# Fitting a minibinder to a ketosteroid isomerase-like protein

The site on this ketosteroid isomerase-like protein from Pseudomonadota posed a mixed chemical problem. Leucines, prolines and other nonpolar residues lay among glutamates and lysines, spread over helices, strands and loops. A binder had to cover the greasy surface without stranding the charges and backbone groups beside it.

Target sequence: MSTENNKALVAEFFAHFKRKDVQKALDMMSDDATWWIGGKPELFPMCGLKSKAEMGAILNELVPGTEDGLAITPSGMIAEGNKVACEAESYGVLGNGRVYNNEYHFLVELRDGKITAVKEYLDTMHTADVLKG

Starting binder sequence: MEKEEYKELSKKLEKMEKLIEKHDIDDEKFKYLYDIGEDLVEYPGNLFGAKLYVLALKIYLNKLIEEKEKEKKQ

Modelled complex:
Amino acid sequence: MSTENNKALVAEFFAHFKRKDVQKALDMMSDDATWWIGGKPELFPMCGLKSKAEMGAILNELVPGTEDGLAITPSGMIAEGNKVACEAESYGVLGNGRVYNNEYHFLVELRDGKITAVKEYLDTMHTADVLKG
Amino acid sequence: MEKEEYKELSKKLEKMEKLIEKHDIDDEKFKYLYDIGEDLVEYPGNLFGAKLYVLALKIYLNKLIEEKEKEKKQ
């Protein structure tokens, strides 16, 4: 797979969250894919390694609950081999009415046109704050 | 209707408490976060946050149980 094709796949993946198409996003992930969320477990219960099914459950609570989807907008991408490093910003009005406007670094691994791993680095304090209502 | 969803979250927390006892989970970090989850469920007003928080706690607990099971097999 070309690095440009991998970047396009990552952009397409994030676009599904704005459309509230969680299943379409999950379908772009391999069956054994993992999703890791940075953070300290004593402060942030959503951190750590998730299976595709576990992260799917989280996304199915988070994304449909938004007012108009969860926009994840890449601001830059670097790709090499089977990896894409993506800087991004989110915007969404969550199910509790709070504005979620995070800043990210995502490291995405791809194989055979499927996402096999996502490592998500973000402002955990912002996430924890908005989820408390 | 929100009242029914809070009842379901309370049942999930009760099931987790039984799993904590059954598997002798003594992780203080998890216990701290678990207490926060109980507060979100006990004091209604943020169903969205409560649902996500309880889900995150369940995933965390499952990983702690898996670690305990690995230790028993060694």

All structures here were modelled, and every effect on binding is a computed judgment of the predicted interface, not a measurement.

The 74-residue minibinder laid its third helix across the target's Pro45, Met46, Ile58 and Leu62, while its second helix met the target loop around Glu42. Each variant was compared with the baseline, the best design up to that point.

## G49V and I59Y

In the binder's third helix, Gly49 grazed the target's Leu131, and Ile59 packed against the target's Lys50, Glu54 and Ile58. Replacing both was predicted to destabilize the complex severely, leaving no reliable pose. Each mutation added bulk, so crowding was a plausible cause, though neither could be blamed individually.

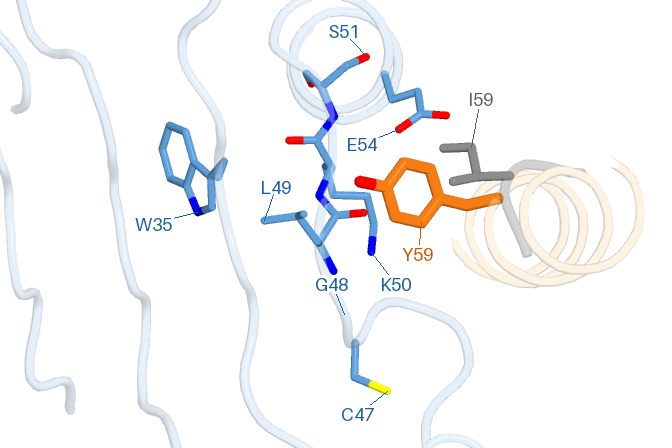
I59Y overlaid on the baseline pose near target Leu49, Lys50 and Glu54, with the old side chain gray, the new one orange and target residues blue. Here and below, any dashes link polar atoms that lie close in one sampled model; the text follows the consensus of the predictions, so the two can differ.

## L55K

The binder's Leu55 rested on Ala57 and Ile58 of a target helix. Lysine here was expected to reduce affinity. It packed against the target's Glu61 instead, and the binder's Ile59 lost touch with the target's Lys50. Proximity to an acid apparently did not repay the loss of a nonpolar fit.

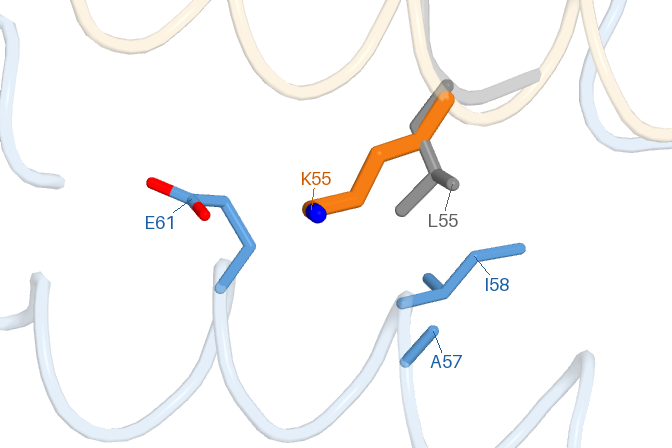
L55K with target Ala57, Ile58 and Glu61.

## F48I

Early in the third helix, the binder's Phe48 spread across the target's Leu62, Leu94, Gly95, Asn96 and Leu131. Isoleucine was predicted to be tolerated, with no real gain, and was not kept. It retained only Leu94, but the binder's Leu52 picked up the target's Ile58 and its Leu40 reached the target's Lys132, which may have compensated.

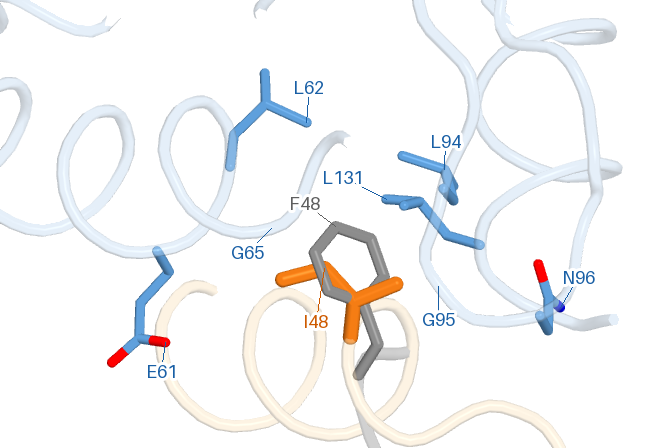
F48I with target Leu62, Leu94, Gly95, Asn96 and Leu131.

## L52I and A56K

Midway along the same helix, the binder's Leu52 lay against the target's Glu61 and Leu62, and its Ala56 against the target's Pro45 and Met46. The modelled interaction got far weaker with this pair, and no convincing arrangement emerged. A long, charged lysine might not have fitted the nonpolar space around alanine, but isoleucine's different branching could also have been responsible.

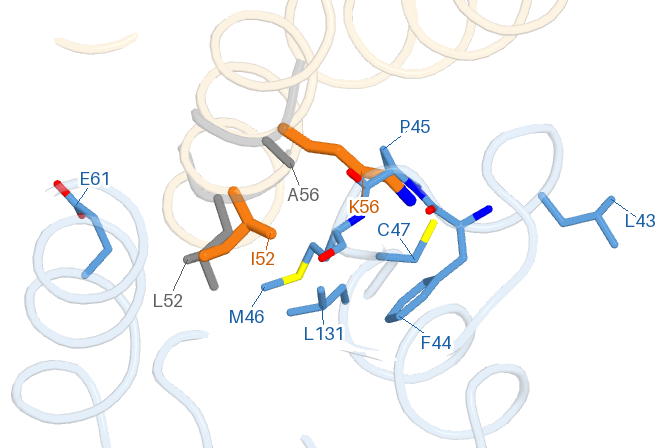
L52I and A56K overlaid on the baseline pose near target Pro45, Met46, Glu61 and Leu131.

## Y60W and K63Q

Farther along, the binder's Tyr60 touched the target's Pro41, while its Lys63 hydrogen-bonded to the backbone of target Leu49 and formed a salt bridge with target Glu54. Together these mutations were expected to enhance affinity, and both entered the baseline.

Trp60 covered the target's Pro45 as well as Pro41. Gln63 preserved the backbone bond and engaged Glu54 through a neutral hydrogen bond. Elsewhere, the binder's Leu52 gained the target's Leu131, while its Phe48 lost Gly95 and Asn96. A broad indole suits proline rings and may have helped, but neither mutation was tested alone.

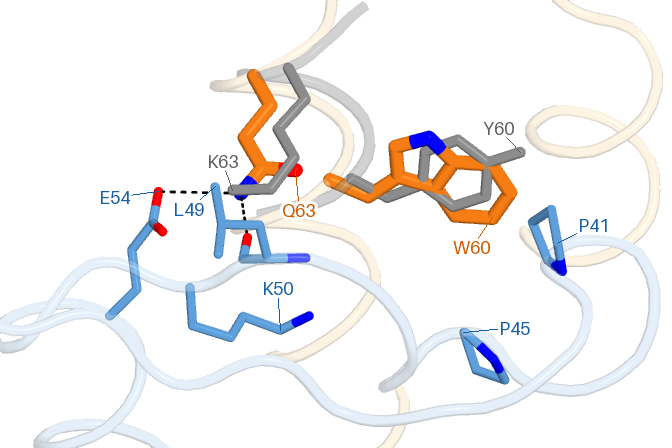
Y60W and K63Q with target Pro41, Pro45, Leu49 and Glu54.

## K51H and Y53E

On the third helix, the binder's Lys51 formed a salt bridge with the target's Glu61, and its Tyr53 packed on the target's Pro45 and Lys132. This variant was predicted to be highly damaging and could not be placed with confidence. Histidine is shorter than lysine and mostly neutral, while glutamate offers no ring to lay against proline. Either loss could have mattered.

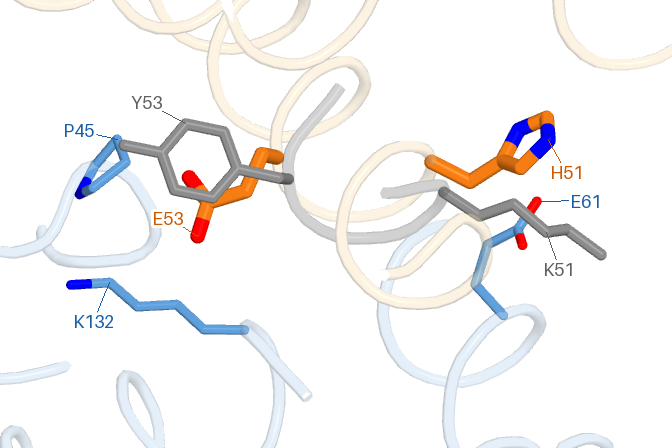
K51H and Y53E with target Pro45, Glu61 and Lys132.

## Y53W

Here the binder's Tyr53, between the target's Pro45 and Lys132, changed alone. The modelled interaction got stronger, and Trp53 was carried forward. It kept both partners and added the target's Leu131, while the binder's second helix made further contacts with the target's Pro41, Leu43 and Phe44. The larger ring probably spanned the nonpolar surface between the proline loop and the target's C-terminal helix more completely.

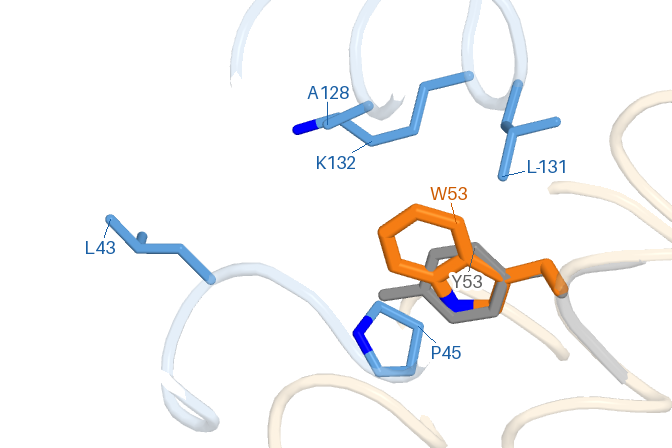
Y53W with target Pro45, Leu131 and Lys132.

## M1S and L33H

The binder's Met1 had no persistent contact with the target, whereas Leu33, in its second helix, packed along the target loop from Glu42 to Pro45. The pair was predicted to stabilize the complex, and both mutations joined the baseline.

His33 still packed on the target's Glu42, Leu43 and Pro45, and now hydrogen-bonded to the backbone of Pro41 and Glu42. The gain came even though the binder's Lys29 lost its salt bridge to Glu42 and its Ala56 lost Pro45. Ser1 stayed clear of the target, so histidine satisfying the loop's backbone was the likelier explanation, although it was not isolated.

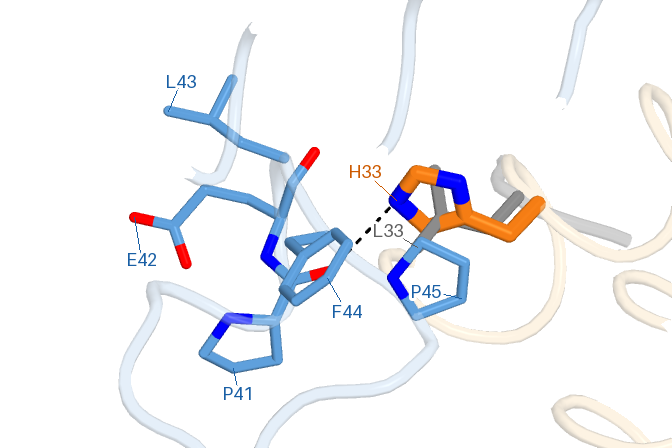
L33H with the target loop from Pro41 to Pro45.

## L52V

The binder's Leu52 now touched the target's Glu61, Leu62 and Leu131. Shortening it to valine was expected to reduce affinity sharply, and no dependable pose remained. Valine presumably could not reach both target leucines. Like the isoleucine tried earlier, it also branches at the beta carbon, which is less favorable in a helix.

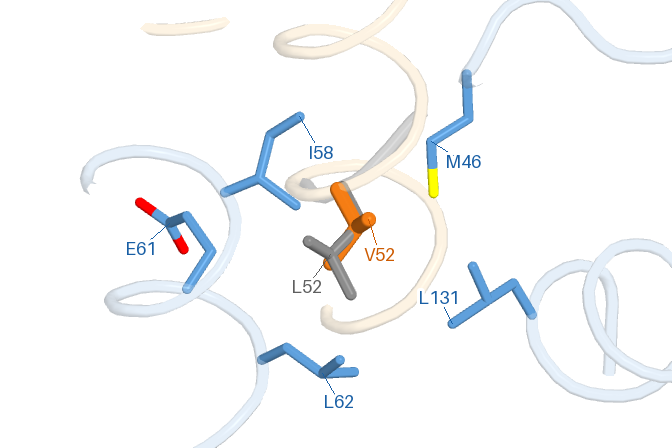
L52V with target Met46, Ile58, Glu61, Leu62 and Leu131.

## K31I and A50K

Neither Lys31 in the binder's second helix nor Ala50 in its third made steady contact with the target. With both changed, the modelled interaction got weaker. Ile31 remained away from the target, and the binder's new Lys50 only brushed the target's Leu131. The contacts did not explain the decline.

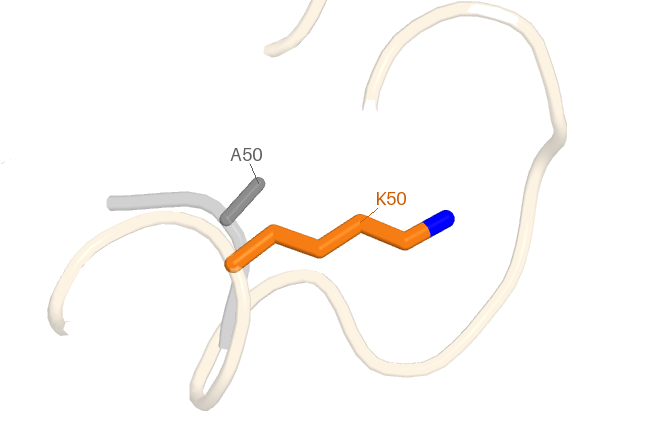
A50K, with no target residue near enough to be drawn.

## K51R and I59T

These mutations altered the binder's Lys51, paired with the target's Glu61, and its Ile59, seated against the target's Lys50, Glu54 and Ile58. The combination was predicted to destabilize the complex greatly and yielded no trustworthy pose. Arginine kept the charge but changed its geometry, while threonine put a hydroxyl into a site of nonpolar packing. Their effects could not be separated.

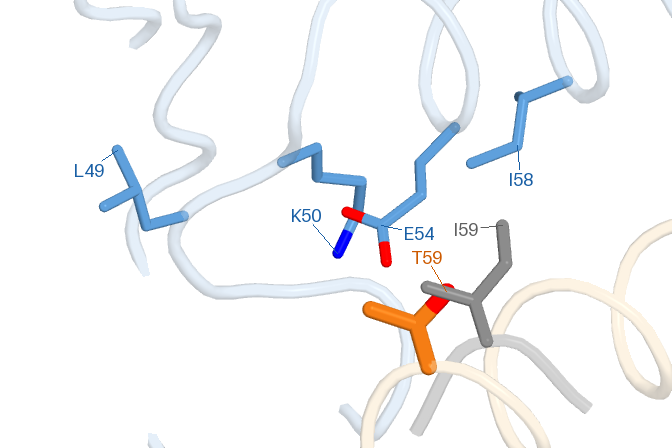
I59T with target Leu49, Lys50, Glu54 and Ile58.

## K51Y

This variant changed only the binder's Lys51, the salt-bridge partner of the target's Glu61. A large drop in affinity was predicted. Tyrosine packed against Glu61 without pairing with its charge, and the binder's Leu55 lost the contact it had by then with that glutamate. The salt bridge therefore seemed important, though the earlier arginine variant left open whether any positive side chain would serve.

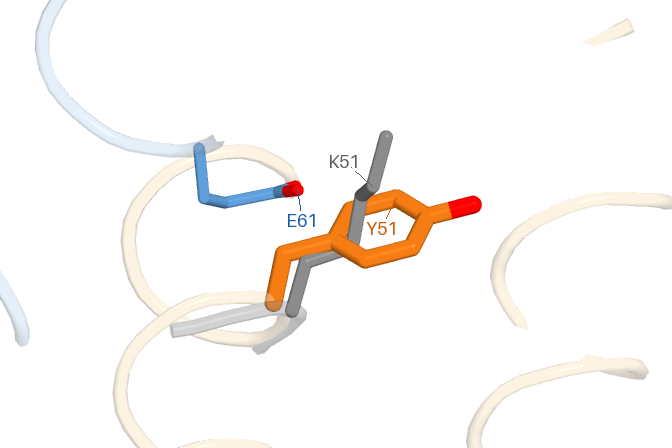
K51Y with target Glu61.

## L55F

The binder's Leu55 sat against the target's Ala57, Ile58 and Glu61. Phenylalanine was predicted to be very damaging, with no credible placement of the binder. Taken with the lysine variant, this suggested a need for both nonpolar character and a particular shape, which a long, rigid aromatic side chain did not supply.

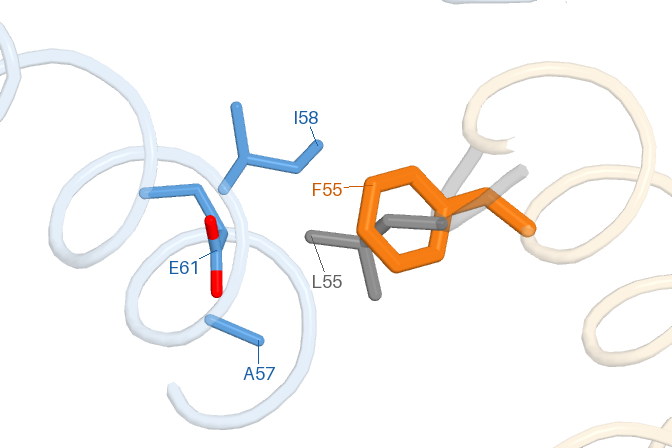
L55F overlaid on the baseline pose near target Ala57, Ile58 and Glu61.

## N46Y and L52V

From the loop before the third helix, the binder's Asn46 hydrogen-bonded to the target's Asn96 and to the backbone of Leu131 and Lys132. The binder's Leu52 lay against the target's Glu61, Leu62 and Leu131. Mutating both made the modelled interaction much weaker and left the pose uncertain. L52V had done that by itself, so the variant said little about tyrosine at position 46.

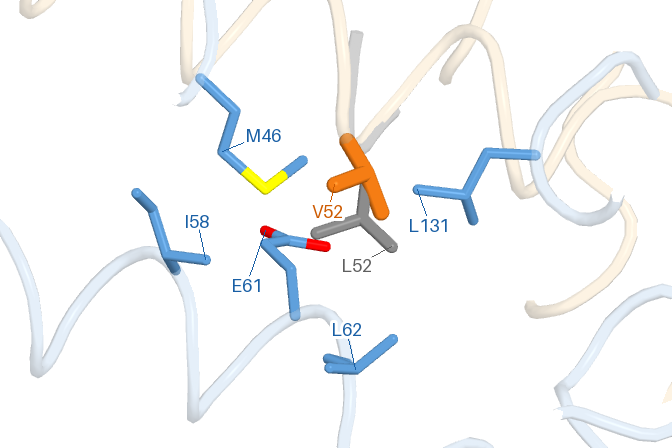
L52V with target Met46, Ile58, Glu61, Leu62 and Leu131.

## K29F and Y32F

In the binder's second helix, Lys29 packed on the target's Pro41 and Glu42, and Tyr32 only skimmed Glu42. Predicted affinity was essentially unchanged, and the baseline stood. Phe29 retained Glu42, while Phe32 had no steady target contact. Neither the lysine's charge nor the tyrosine's hydroxyl appeared essential, consistent with the salt bridge there having already gone.

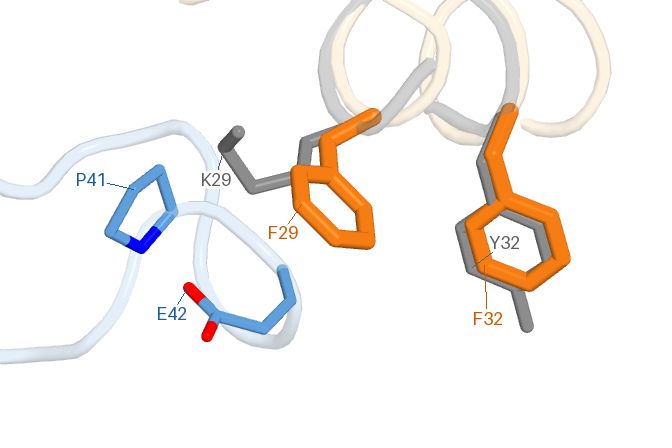
K29F and Y32F with target Pro41 and Glu42.

## Y32I

The binder's Tyr32, in marginal contact with the target's Glu42, was next changed alone. Isoleucine was expected to reduce affinity drastically, and the complex could not be modelled reliably. So slight a contact did not account for this. Since phenylalanine had been accepted, the ring may have supported the binder's own structure.

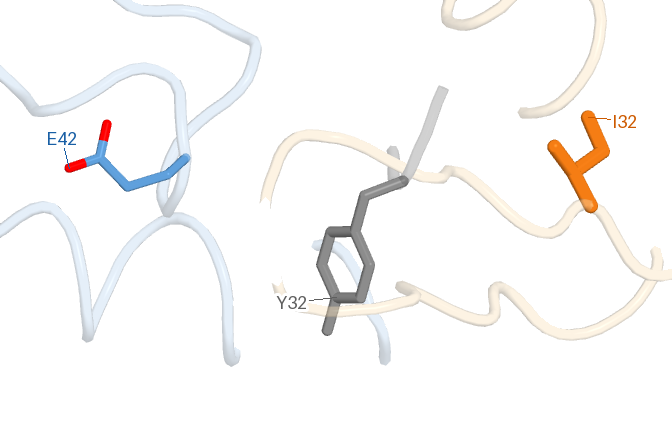
Y32I overlaid on the baseline pose near target Glu42.

## L40E

Also in the second helix, the binder's Leu40 lightly touched the target's Lys132. Glutamate was predicted to destabilize the complex badly, and there was no secure pose in which to look for a salt bridge. The light contact explained little; perhaps the charge disrupted nonpolar packing within the binder.

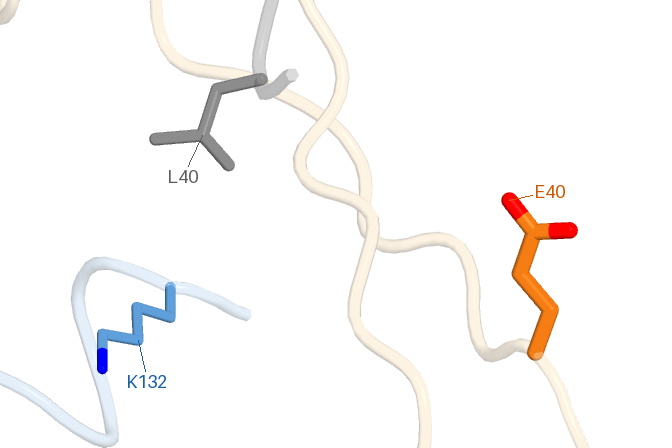
L40E overlaid on the baseline pose near target Lys132.

## L52M

Methionine replaced the binder's Leu52, which bridged the target's Leu62 and Leu131 beside Glu61. The modelled interaction got far weaker, with no well-defined pose. Methionine is neither short nor beta-branched, so those features could not explain every result here. The site more likely favored leucine's particular forked shape.

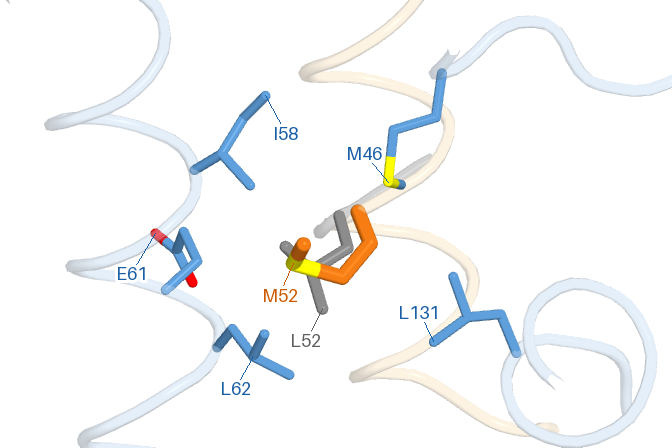
L52M with target Met46, Ile58, Glu61, Leu62 and Leu131.

## What this target wants from a binder

The best design carried M1S, L33H, Y53W, Y60W and K63Q. It was expected to enhance affinity greatly over the starting binder, and its interface was modelled with confidence.

Final binder sequence: SEKEEYKELSKKLEKMEKLIEKHDIDDEKFKYHYDIGEDLVEYPGNLFGAKLWVLALKIWLNQLIEEKEKEKKQ

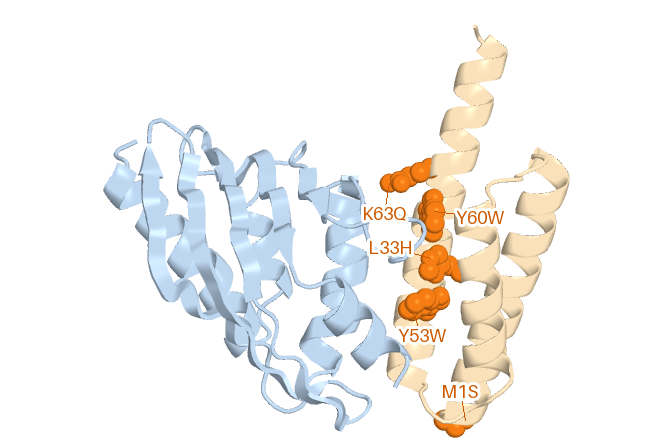
The final complex, with the target pale blue, the binder pale orange and the side chains that differ from the start as orange spheres.

The predictions favored a closely fitted, largely nonpolar face on the binder's third helix. Leu52 lay between the target's Leu62 and Leu131, and Leu55 against its Ala57 and Ile58. The binder's Ala56 and Ile59 continued that face, although they were changed only in pairs. Large aromatic rings suited the target's prolines, with Trp53 spanning Pro45, Leu131 and Lys132, and Trp60 covering Pro41 and Pro45. Binder position 48 accepted either phenylalanine or isoleucine.

Around that face, the models favored well-placed polar partners: Lys51 for the target's Glu61, His33 for the backbone of its proline loop, and Gln63 for its Leu49 backbone and Glu54. The last two were introduced alongside other mutations. The binder's Asn46 bonded to the target's Asn96 and C-terminal backbone, but its importance was never tested alone.

The predictions argued against reshaping either central leucine, even with another hydrophobic residue, and against trading the Lys51 salt bridge for aromatic packing. They also disfavored adding a charge at binder position 40 or 55 merely because an opposite one lay nearby, and removing the ring at position 32 despite its faint contact with the target.